How does a small protein hold on to a surface that mixes oily patches with exposed charges? It has to cover the hydrocarbon while leaving the charged groups with water or a suitable partner. That is the problem at this site on a Pseudomonas glutathione S-transferase, and our starting point is a helical minibinder of 64 residues.

Target sequence: MGQPLIPREGSARWRRLTLASLADAVLDAAVLIRYETALRPQEKHWDQWLDNQQQKIERSLSYFERDAITELSSSFDAASISVAAALGYLDFRQPELRWRNTYPRLANWYLEVSQRPSMLATQPPA

Starting binder: MTAKEAEELIEEAEEILEEEGVDPDSELADDSIIFFLIVYLWYRFLKGARKKAREKLRKYIRSN

Here is the predicted structure of the unmutated complex.
């Protein structure tokens, strides 16, 4: 198997970097939500800020589903790994999100990529 | 993950695979690189993410 490198130049590079940046945004938001909800007493939670973070996650997933699924599926590289890591983190921390019900094309993509032994062997930090 | 991060992490994983004696053309080598990138992404917001990812990678290799 070739190295999972993002293309070094051309329009393919920009398309893959866009996916990777959105995946990073999803993961960042999910981690921030986790810190707010797990580390602060509930009466001190900033609910509006939490909603804003959650909306960033949902808008990014909607983009993958509606606008980017063909590009996401077209190759496997570090951008793909970034999206898979973000989705795996959501399953771990937000099982109530049930994102597969809303984003079935993304769910099918993730089903395929998550069967890799490397994915099955990994687990987010508790 | 940025393109530069991916290049650096893959090179780092390849160095560890060589140290552990893993055939670079093997399925284990390919899986180990993917494993390393995923673990790094999950730990990158914690102190010592690269060190932790390296430790987990060596354990993964030695278990397979």
């Amino acid at each position: 198997m070739g190295q999972p490198l993002i293309p070094r130049e051309g329009s393919a590079r920009w398309r893959r970097l866009t996916l990777a940046s959105l995946a990073d945004a999803v993961l960042d938001a999910a981690v921030l939500i986790r810190y707010e909800t797990a580390l602060r007493p509930q009466e001190k939670h900033w609910d509006q800020w939490l909603d804003n973070q959650q909306q960033k996650i949902e808008r990014s997933l909607s983009y993958f589903e509606r606008d980017a699924i063909t590009e996401l599926s077209s190759s496997f590289d570090a951008a793909s790994i970034s999206v898979a890591a973000a989705l795996g983190y959501l399953d771990f921390r937000q099982p109530e999100l049930r994102w597969r019900n809303t984003y079935p094309r993304l769910a099918n993509w993730y089903l395929e990529v998550s069967q890799r032994p490397s994915m099955l062997a990994t687990q987010p930090p508790a | 993950m940025t393109a530069k991060e991916a290049e650096e992490l893959i090179e780092e994983a390849e160095e560890i695979l060589e140290e552990e004696g893993v055939d670079p053309d093997s399925e284990l080598a390919d899986d180990s690189i993917i494993f390393f990138l995923i673990v790094y992404l999950w730990y990158r917001f914690l102190k010592g993410a690269r060190k932790k990812a390296r430790e987990k990678l060596r354990k993964y290799i030695r278990s397979n």

The structures here are predictions, and every verdict on binding is calculated from them, with nothing measured. Each mutant is built from the best design so far, the reference, and compared with it. Substitutions are always in the binder, and the residues they touch are the target's.

## Trimming the second helix

What happens with I33M, L37A, L41V and Y60R together? The original side chains rest on the target's P4 (from I33), I81 (from L37), I81, S82 and A85 (from L41), and A121 (from Y60).

Computed binding goes down sharply, and the mutant finds no reliable placement. Shortening two leucines may uncover the target's I81, though no single substitution can be blamed.

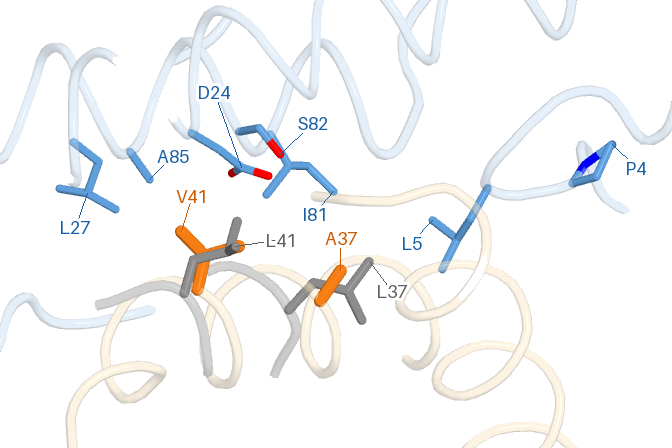
Binder L41V and L37A near target I81, S82 and A85, with old side chains gray, new ones orange and target residues blue. The close-ups each come from a single predicted structure, whose polar contacts are dashed; the text follows the consensus of the predictions, so the two can differ.

## Moving the rings

Can we redistribute bulk with D31R, F35A, L41F and F45L? Binder D31 grazes the target's P117 and S118, F35 covers S118, A121 and T122, L41 meets I81, S82 and A85, and F45 lies against D28 and V31.

This mutant ranks far worse, with no dependable bound structure. A hollow at binder position 35 and crowding at 41 are both plausible causes.

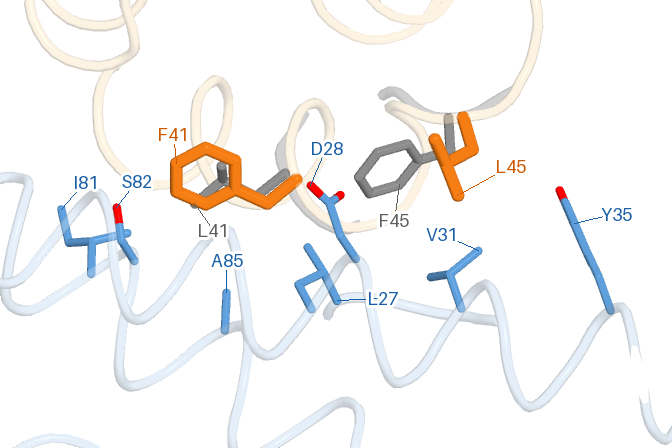
Binder L41F and F45L near target D28, V31, I81 and A85.

## The chain's tip and the second helix

How about M1Q, F35H, I38L and L41F? The binder's M1 hydrogen-bonds through its backbone to target D24 and S82. Its F35 and I38 share the target's T122, and L41 sits on I81, S82 and A85.

It scores far below the reference, and its position on the target is uncertain. L41F recurs from the previous mutant, making it a suspect without proving anything.

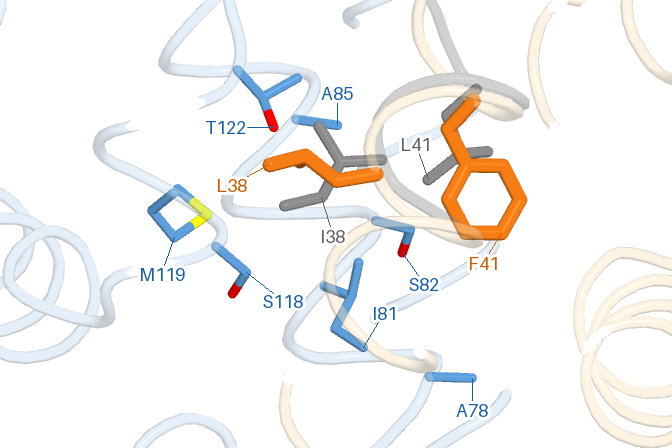
Binder L41F and I38L near target I81, A85, M119 and T122.

## One hydroxyl

Does A6S matter, when the binder's A6 only brushes the target's A78?

It is predicted to bind far worse, and no convincing complex forms. So faint a contact does not explain this. Serine favors helices less than alanine does, so the cost may lie within the binder.

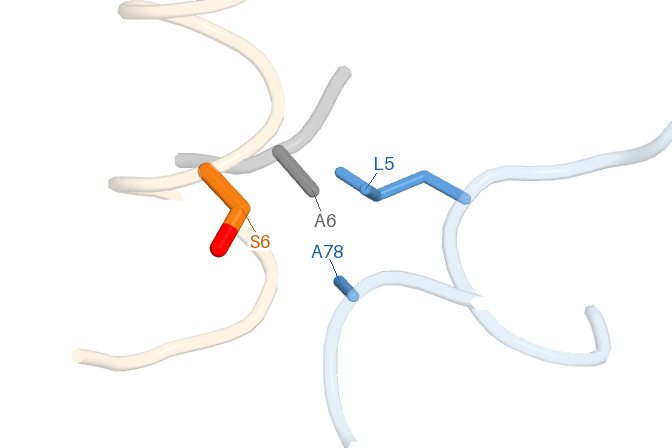
Binder A6S near target L5 and A78.

## Swapping polar and oily groups

What do A6T, E14L, I38Y and R44L do together? Binder A6 lies near target A78, E14 hydrogen-bonds to Q3, I38 touches M119 and T122, and R44 forms salt bridges with D24 and D28.

The result is a much poorer predicted binder with no trustworthy placement. Leucine cannot pair with the target's aspartates, and tyrosine may crowd position 38, but these effects cannot be separated.

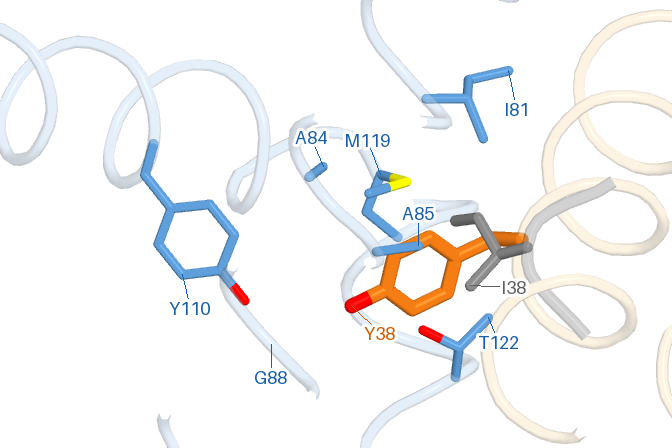
Binder I38Y near target I81, A85, M119 and T122.

## Facing a proline

Does the binder's Y43 need its ring to lie against the target's P125? Y43L puts that to the test.

Computed binding stays about level, and the reference is kept. Leucine still touches P125, suggesting that a nonpolar side chain suffices. Elsewhere, binder D31 settles against target S118, and binder E7 loses its salt bridge to target R8.

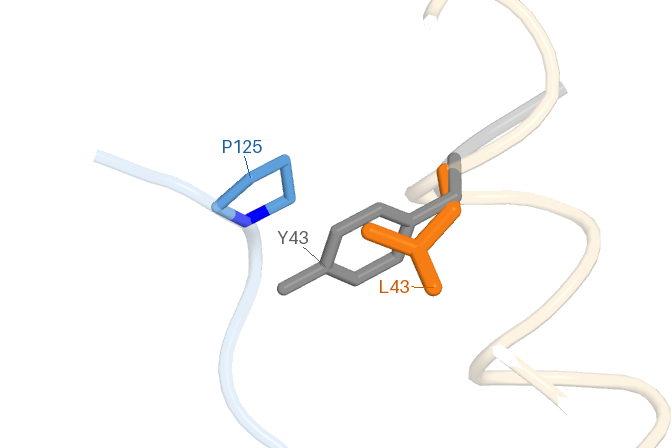
Binder Y43L beside target P125.

## Along the target's N-terminus

What follows from I10L, E14K, D30N and F45N? Binder I10 covers target Q3, P4 and L5, E14 bonds to Q3, D30 touches M1, and F45 rests on D28 and V31.

The mutant ranks far worse. Lysine keeps the hydrogen bond to target Q3, but L10 misses P4, both asparagines make only glancing contact, and the binder's E7 salt bridge goes. The accumulated loss of contact probably accounts for the drop.

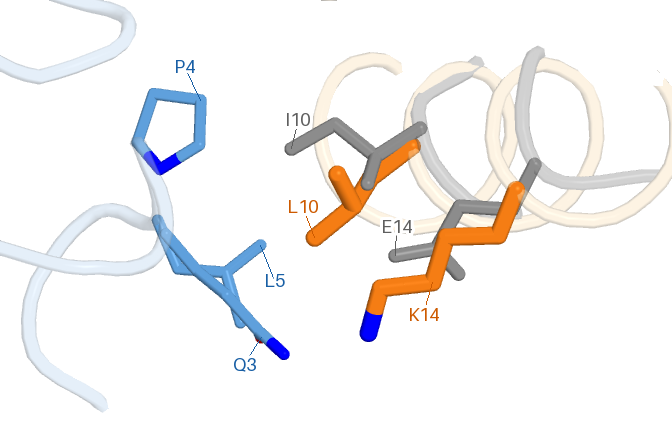
Binder I10L and E14K near target Q3, P4 and L5.

## Changes in two helices

Will the binder accept A3S, E14Q, L37V and R44P? Its A3 touches target I6, E14 bonds to Q3, L37 leans on I81, and R44 pairs with D24 and D28.

Computed binding falls steeply, leaving no credible bound arrangement. Proline is an obvious suspect, since it removes a positive charge and disrupts helical hydrogen bonding.

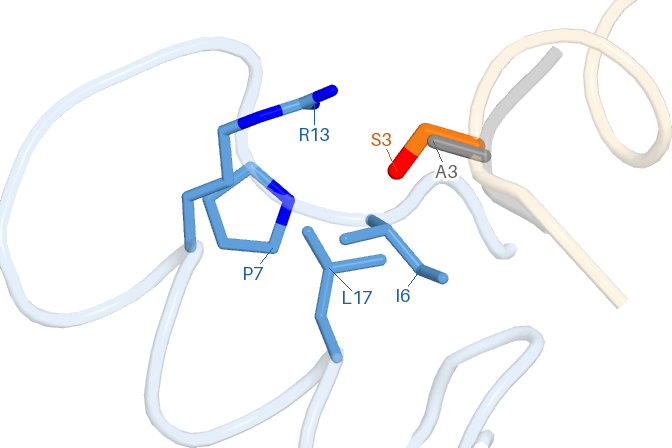
Binder A3S, laid onto the earlier design's pose, near target I6, R13 and L17.

## A different aromatic

What does W42Y do? The binder's tryptophan hydrogen-bonds to the backbone of target A85 and contacts A85, G88, T122, Q123 and P124.

This mutant is predicted to bind better and becomes the reference. Tyrosine gives up the hydrogen bond and G88, reaches target Y89 and keeps the other contacts. Meanwhile, binder D31 gains hydrogen bonds to the side chain and backbone of target S118. The smaller ring may let the whole helix seat more closely.

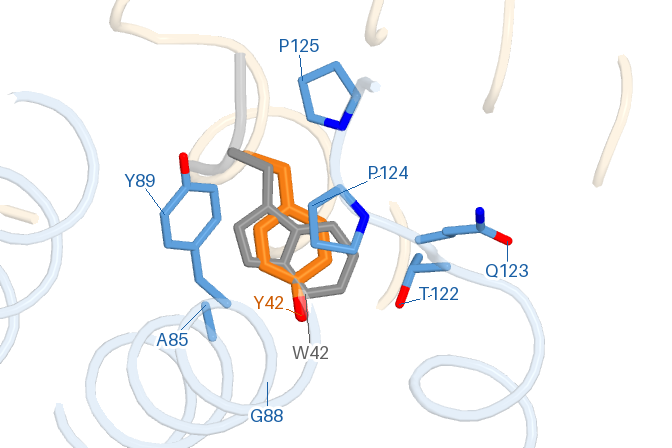
Binder W42Y among target A85, Y89, T122 and P124.

## An amide at position 42

Could a small polar side chain serve here, as in Y42N? The binder's tyrosine spans target A85, Y89 and T122 through P124.

The mutant scores below the reference. Asparagine retains only P124, and is probably too short to bridge the target's helix and its C-terminal loop.

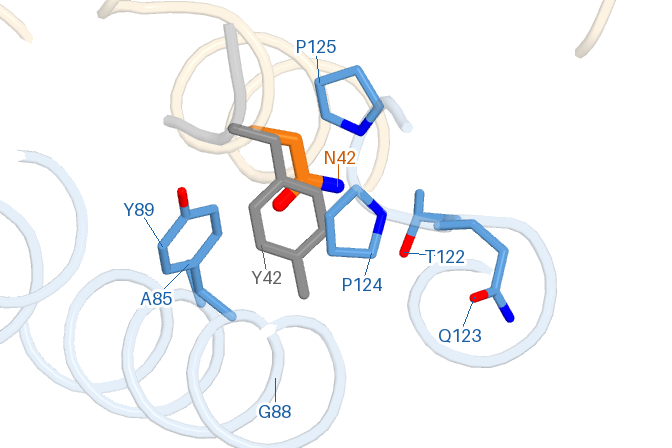
Binder Y42N near target A85, T122 and P124.

## Across the interface

What about E14K, D30E, I38L and F45Y? In the reference, binder E14 bonds to target Q3, D30 touches M1, I38 meets M119 and T122, and F45 now lies on V31 and Y35.

Computed binding goes up, and all four substitutions carry forward. L38 adds target I81, A85 and S118 to its contacts, while Y45 lies along L27, D28 and V31 and hydrogen-bonds to D28. K14 touches target Q3, and E30 touches G2. Binder Y60 gains a bond to the backbone of target S118, though R44 loses its salt bridge with D28.

Leucine's wider reach is an attractive explanation, but the credit belongs to the set. Notice that E14K and I38L each appeared earlier in mutants that ranked far worse: a group's result does not judge each member.

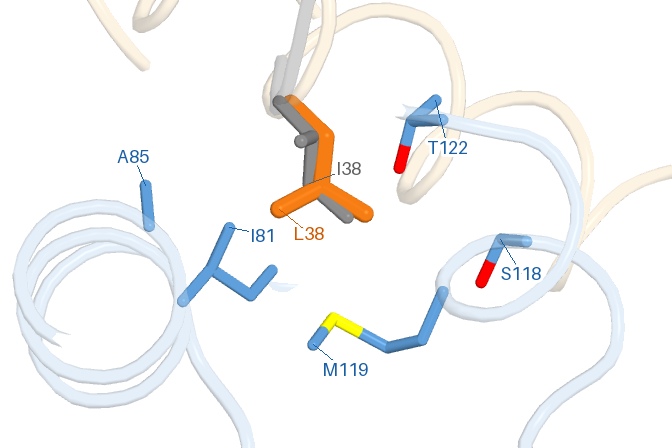
Binder I38L among target I81, A85, S118, M119 and T122.

## Alanines and lysines

How does the interface respond to A3K, L38A, L41A and Y42K? Binder A3 touches target I6, while L38, L41 and Y42 together cover the patch around I81, A85 and T122.

The mutant is a far poorer predicted binder. A38 keeps only target M119, A41 scarcely reaches the surface, and K42 is left with a hydrogen bond to the backbone of T122. K3 gains contacts but approaches the like charge of target R13. Stripping the central nonpolar cover is the likeliest cause.

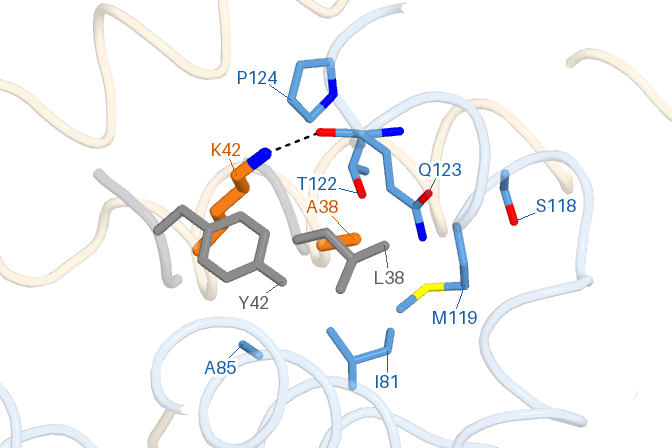
Binder Y42K and L38A near target A85, M119 and T122.

## A flexible chain at position 42

Is hydrophobic character enough, as in Y42M? In this reference, the binder's ring contacts target A85, T122, Q123 and P124.

Computed binding drops a long way. Methionine holds only T122, and binder E7, E30 and Y43 lose interactions too. Together with the asparagine result, this suggests that a broad, rigid ring matters more than oiliness alone.

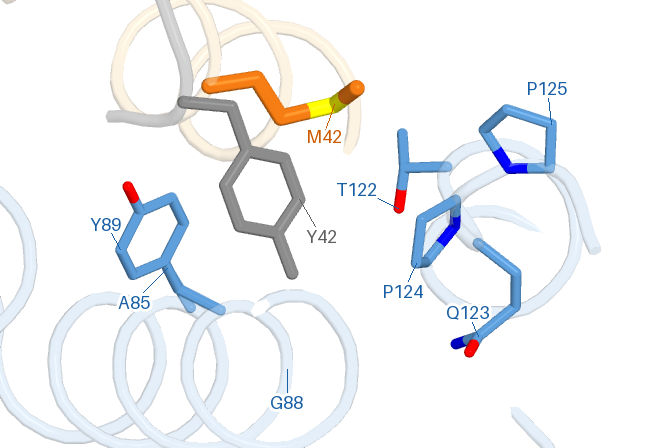
Binder Y42M near target A85, T122, Q123 and P124.

## Reshaping nonpolar side chains

What if we combine M1Y, A6P, I33V and Y42L? Binder M1 bonds through its backbone to target D24 and S82, A6 skims A78, I33 touches P4, and Y42 reaches from A85 to P124.

It ranks far worse, and the prediction cannot place it with confidence. Losing the ring fits what we have seen, although proline in the first helix could be damaging by itself.

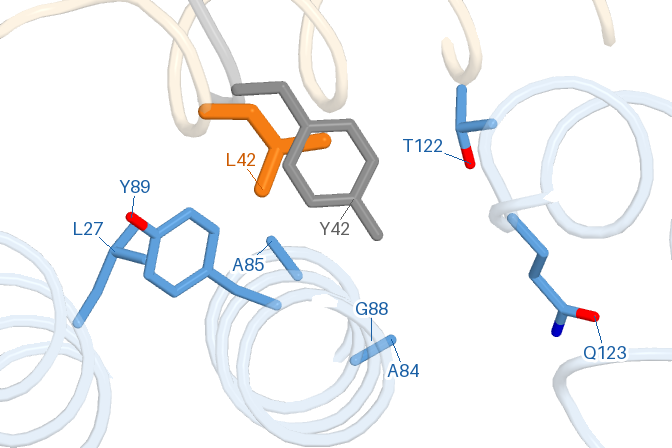
Binder Y42L near target A85, Y89 and T122.

## A branched chain at position 45

What does Y45I change? The binder's tyrosine lies on target L27, D28 and V31, with hydrogen bonds to the side chain and backbone of D28.

The mutant is predicted to bind worse. Isoleucine touches only V31, although binder R44 recovers its salt bridge with target D28. A short, wholly nonpolar side chain may suit this partly acidic patch poorly.

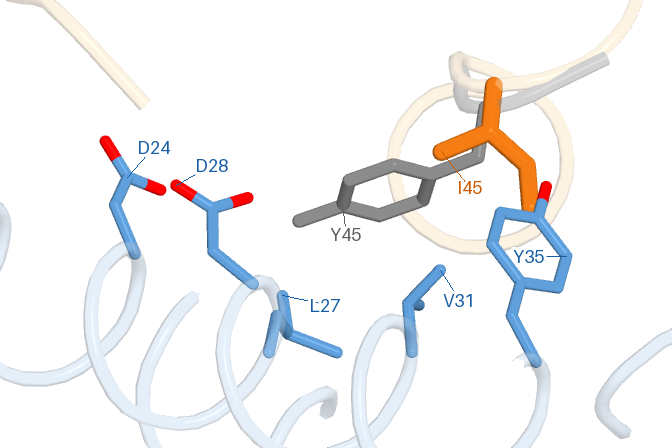
Binder Y45I near target L27, D28 and V31.

## A ring at position 44

Can phenylalanine stand in for arginine through R44F? The binder's R44 forms a salt bridge with target D24.

This mutant scores far below the reference. F44 makes no lasting contact, and its binder neighbors Y42 and Y43 lose target Q123 and P125, respectively. The charge pair probably helps to anchor this end of the helix.

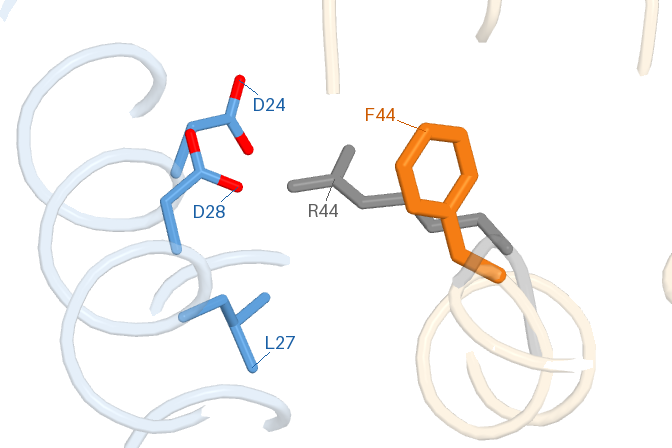
Binder R44F near target D24, L27 and D28.

## A charge at position 45

And what of Y45R, which replaces the binder ring that covers target L27 and V31 and bonds to D28?

It ranks about the same, so tyrosine stays. Arginine touches only V31 and sits near the like charge of target R93, while binder R44 regains D28 and Y42 bonds to the backbone of A85. Those gains may compensate, but the isoleucine mutant also regained that salt bridge, so the contacts only partly explain the difference. Tyrosine's bonds to D28 appear to be dispensable.

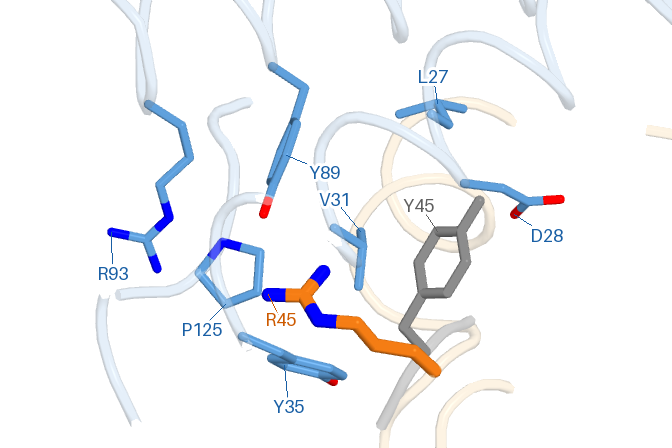
Binder Y45R near target D28, V31 and R93.

## Redistributing charge

What comes of A6E, E7M, D31E and L41K? Binder A6 is near target A78, E7 pairs with R8, D31 bonds to S118, and L41 covers I81, S82 and A85.

Computed binding goes down. Yet E31 keeps the S118 bonds and adds a salt bridge with target R116, and K41 keeps leucine's contacts while pairing with D24 and bonding to S82. Against that, E6 approaches the like charge of target D24, and M7 cannot pair with R8. Repulsion and the cost of pulling charges out of water may outweigh the new bonds.

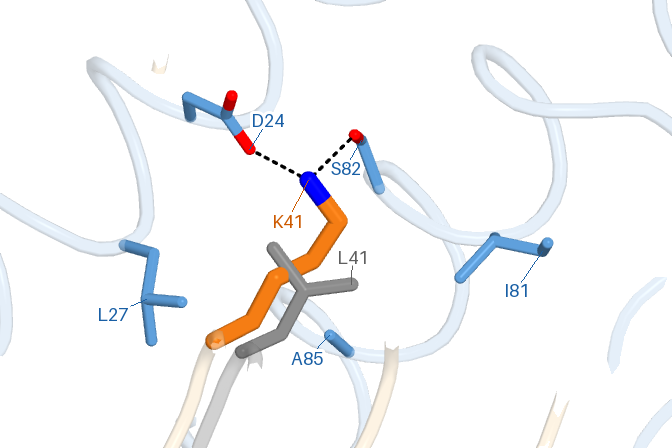
Binder L41K near target D24, I81, S82 and A85.

## Polar contacts and their neighbors

How do E7Q, D31I, L37F and Y43H fare? Binder E7 pairs with target R8, D31 bonds to S118, L37 touches P4, A78 and I81, and Y43 rests on P125.

The mutant is predicted to bind much worse. Q7 and H43 have no stable partners, F37 misses target P4, and I31 touches S118 without bonding to it. Binder F35 and Y60 also lose their hold on that serine, so loosening around S118 may contribute.

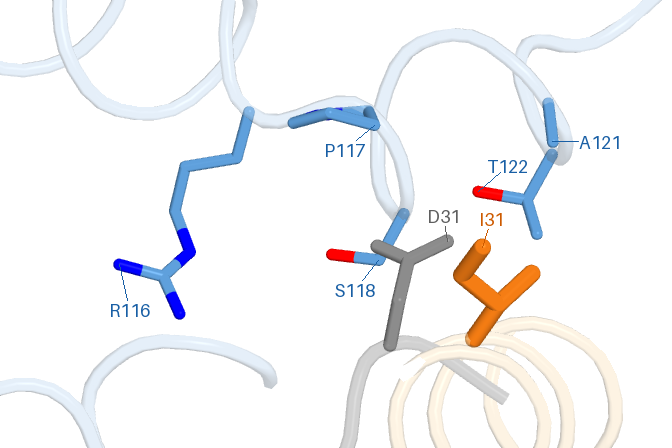
Binder D31I near target P117 and S118.

## What this target asks for

Which design comes out on top? It is the one carrying W42Y followed by E14K, D30E, I38L and F45Y. It is predicted to bind far better than the start, with a confidently modelled interface.

Final binder: MTAKEAEELIEEAKEILEEEGVDPDSELAEDSIIFFLLVYLYYRYLKGARKKAREKLRKYIRSN

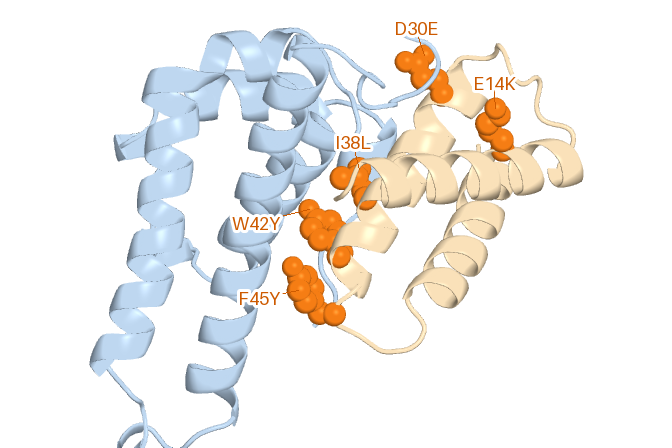
The final complex, with the target pale blue, the binder pale orange and side chains that differ from the start as orange spheres.

The predictions favor a nonpolar face on the binder's second helix, with I34, F35, L37, L38 and L41 covering the target around I81, A85, M119 and T122. That evidence comes from contacts and grouped substitutions. Single substitutions speak more clearly: position 42 favors a ring, with tyrosine best among those tried, and position 44 favors arginine over phenylalanine opposite target D24.

Around that core, the best model has binder D31 and Y60 hydrogen-bonding to target S118. Position 45 accepts tyrosine or arginine more readily than isoleucine, and position 43 accepts tyrosine or leucine. Alanine is the safer choice at position 6, despite its slight contact.

The predictions argue against shrinking the central leucines, removing the ring at 42 or the charge at 44, and, less directly, putting proline in a helix or like charges side by side. They favor keeping the oily center covered and giving the polar groups around it suitable partners.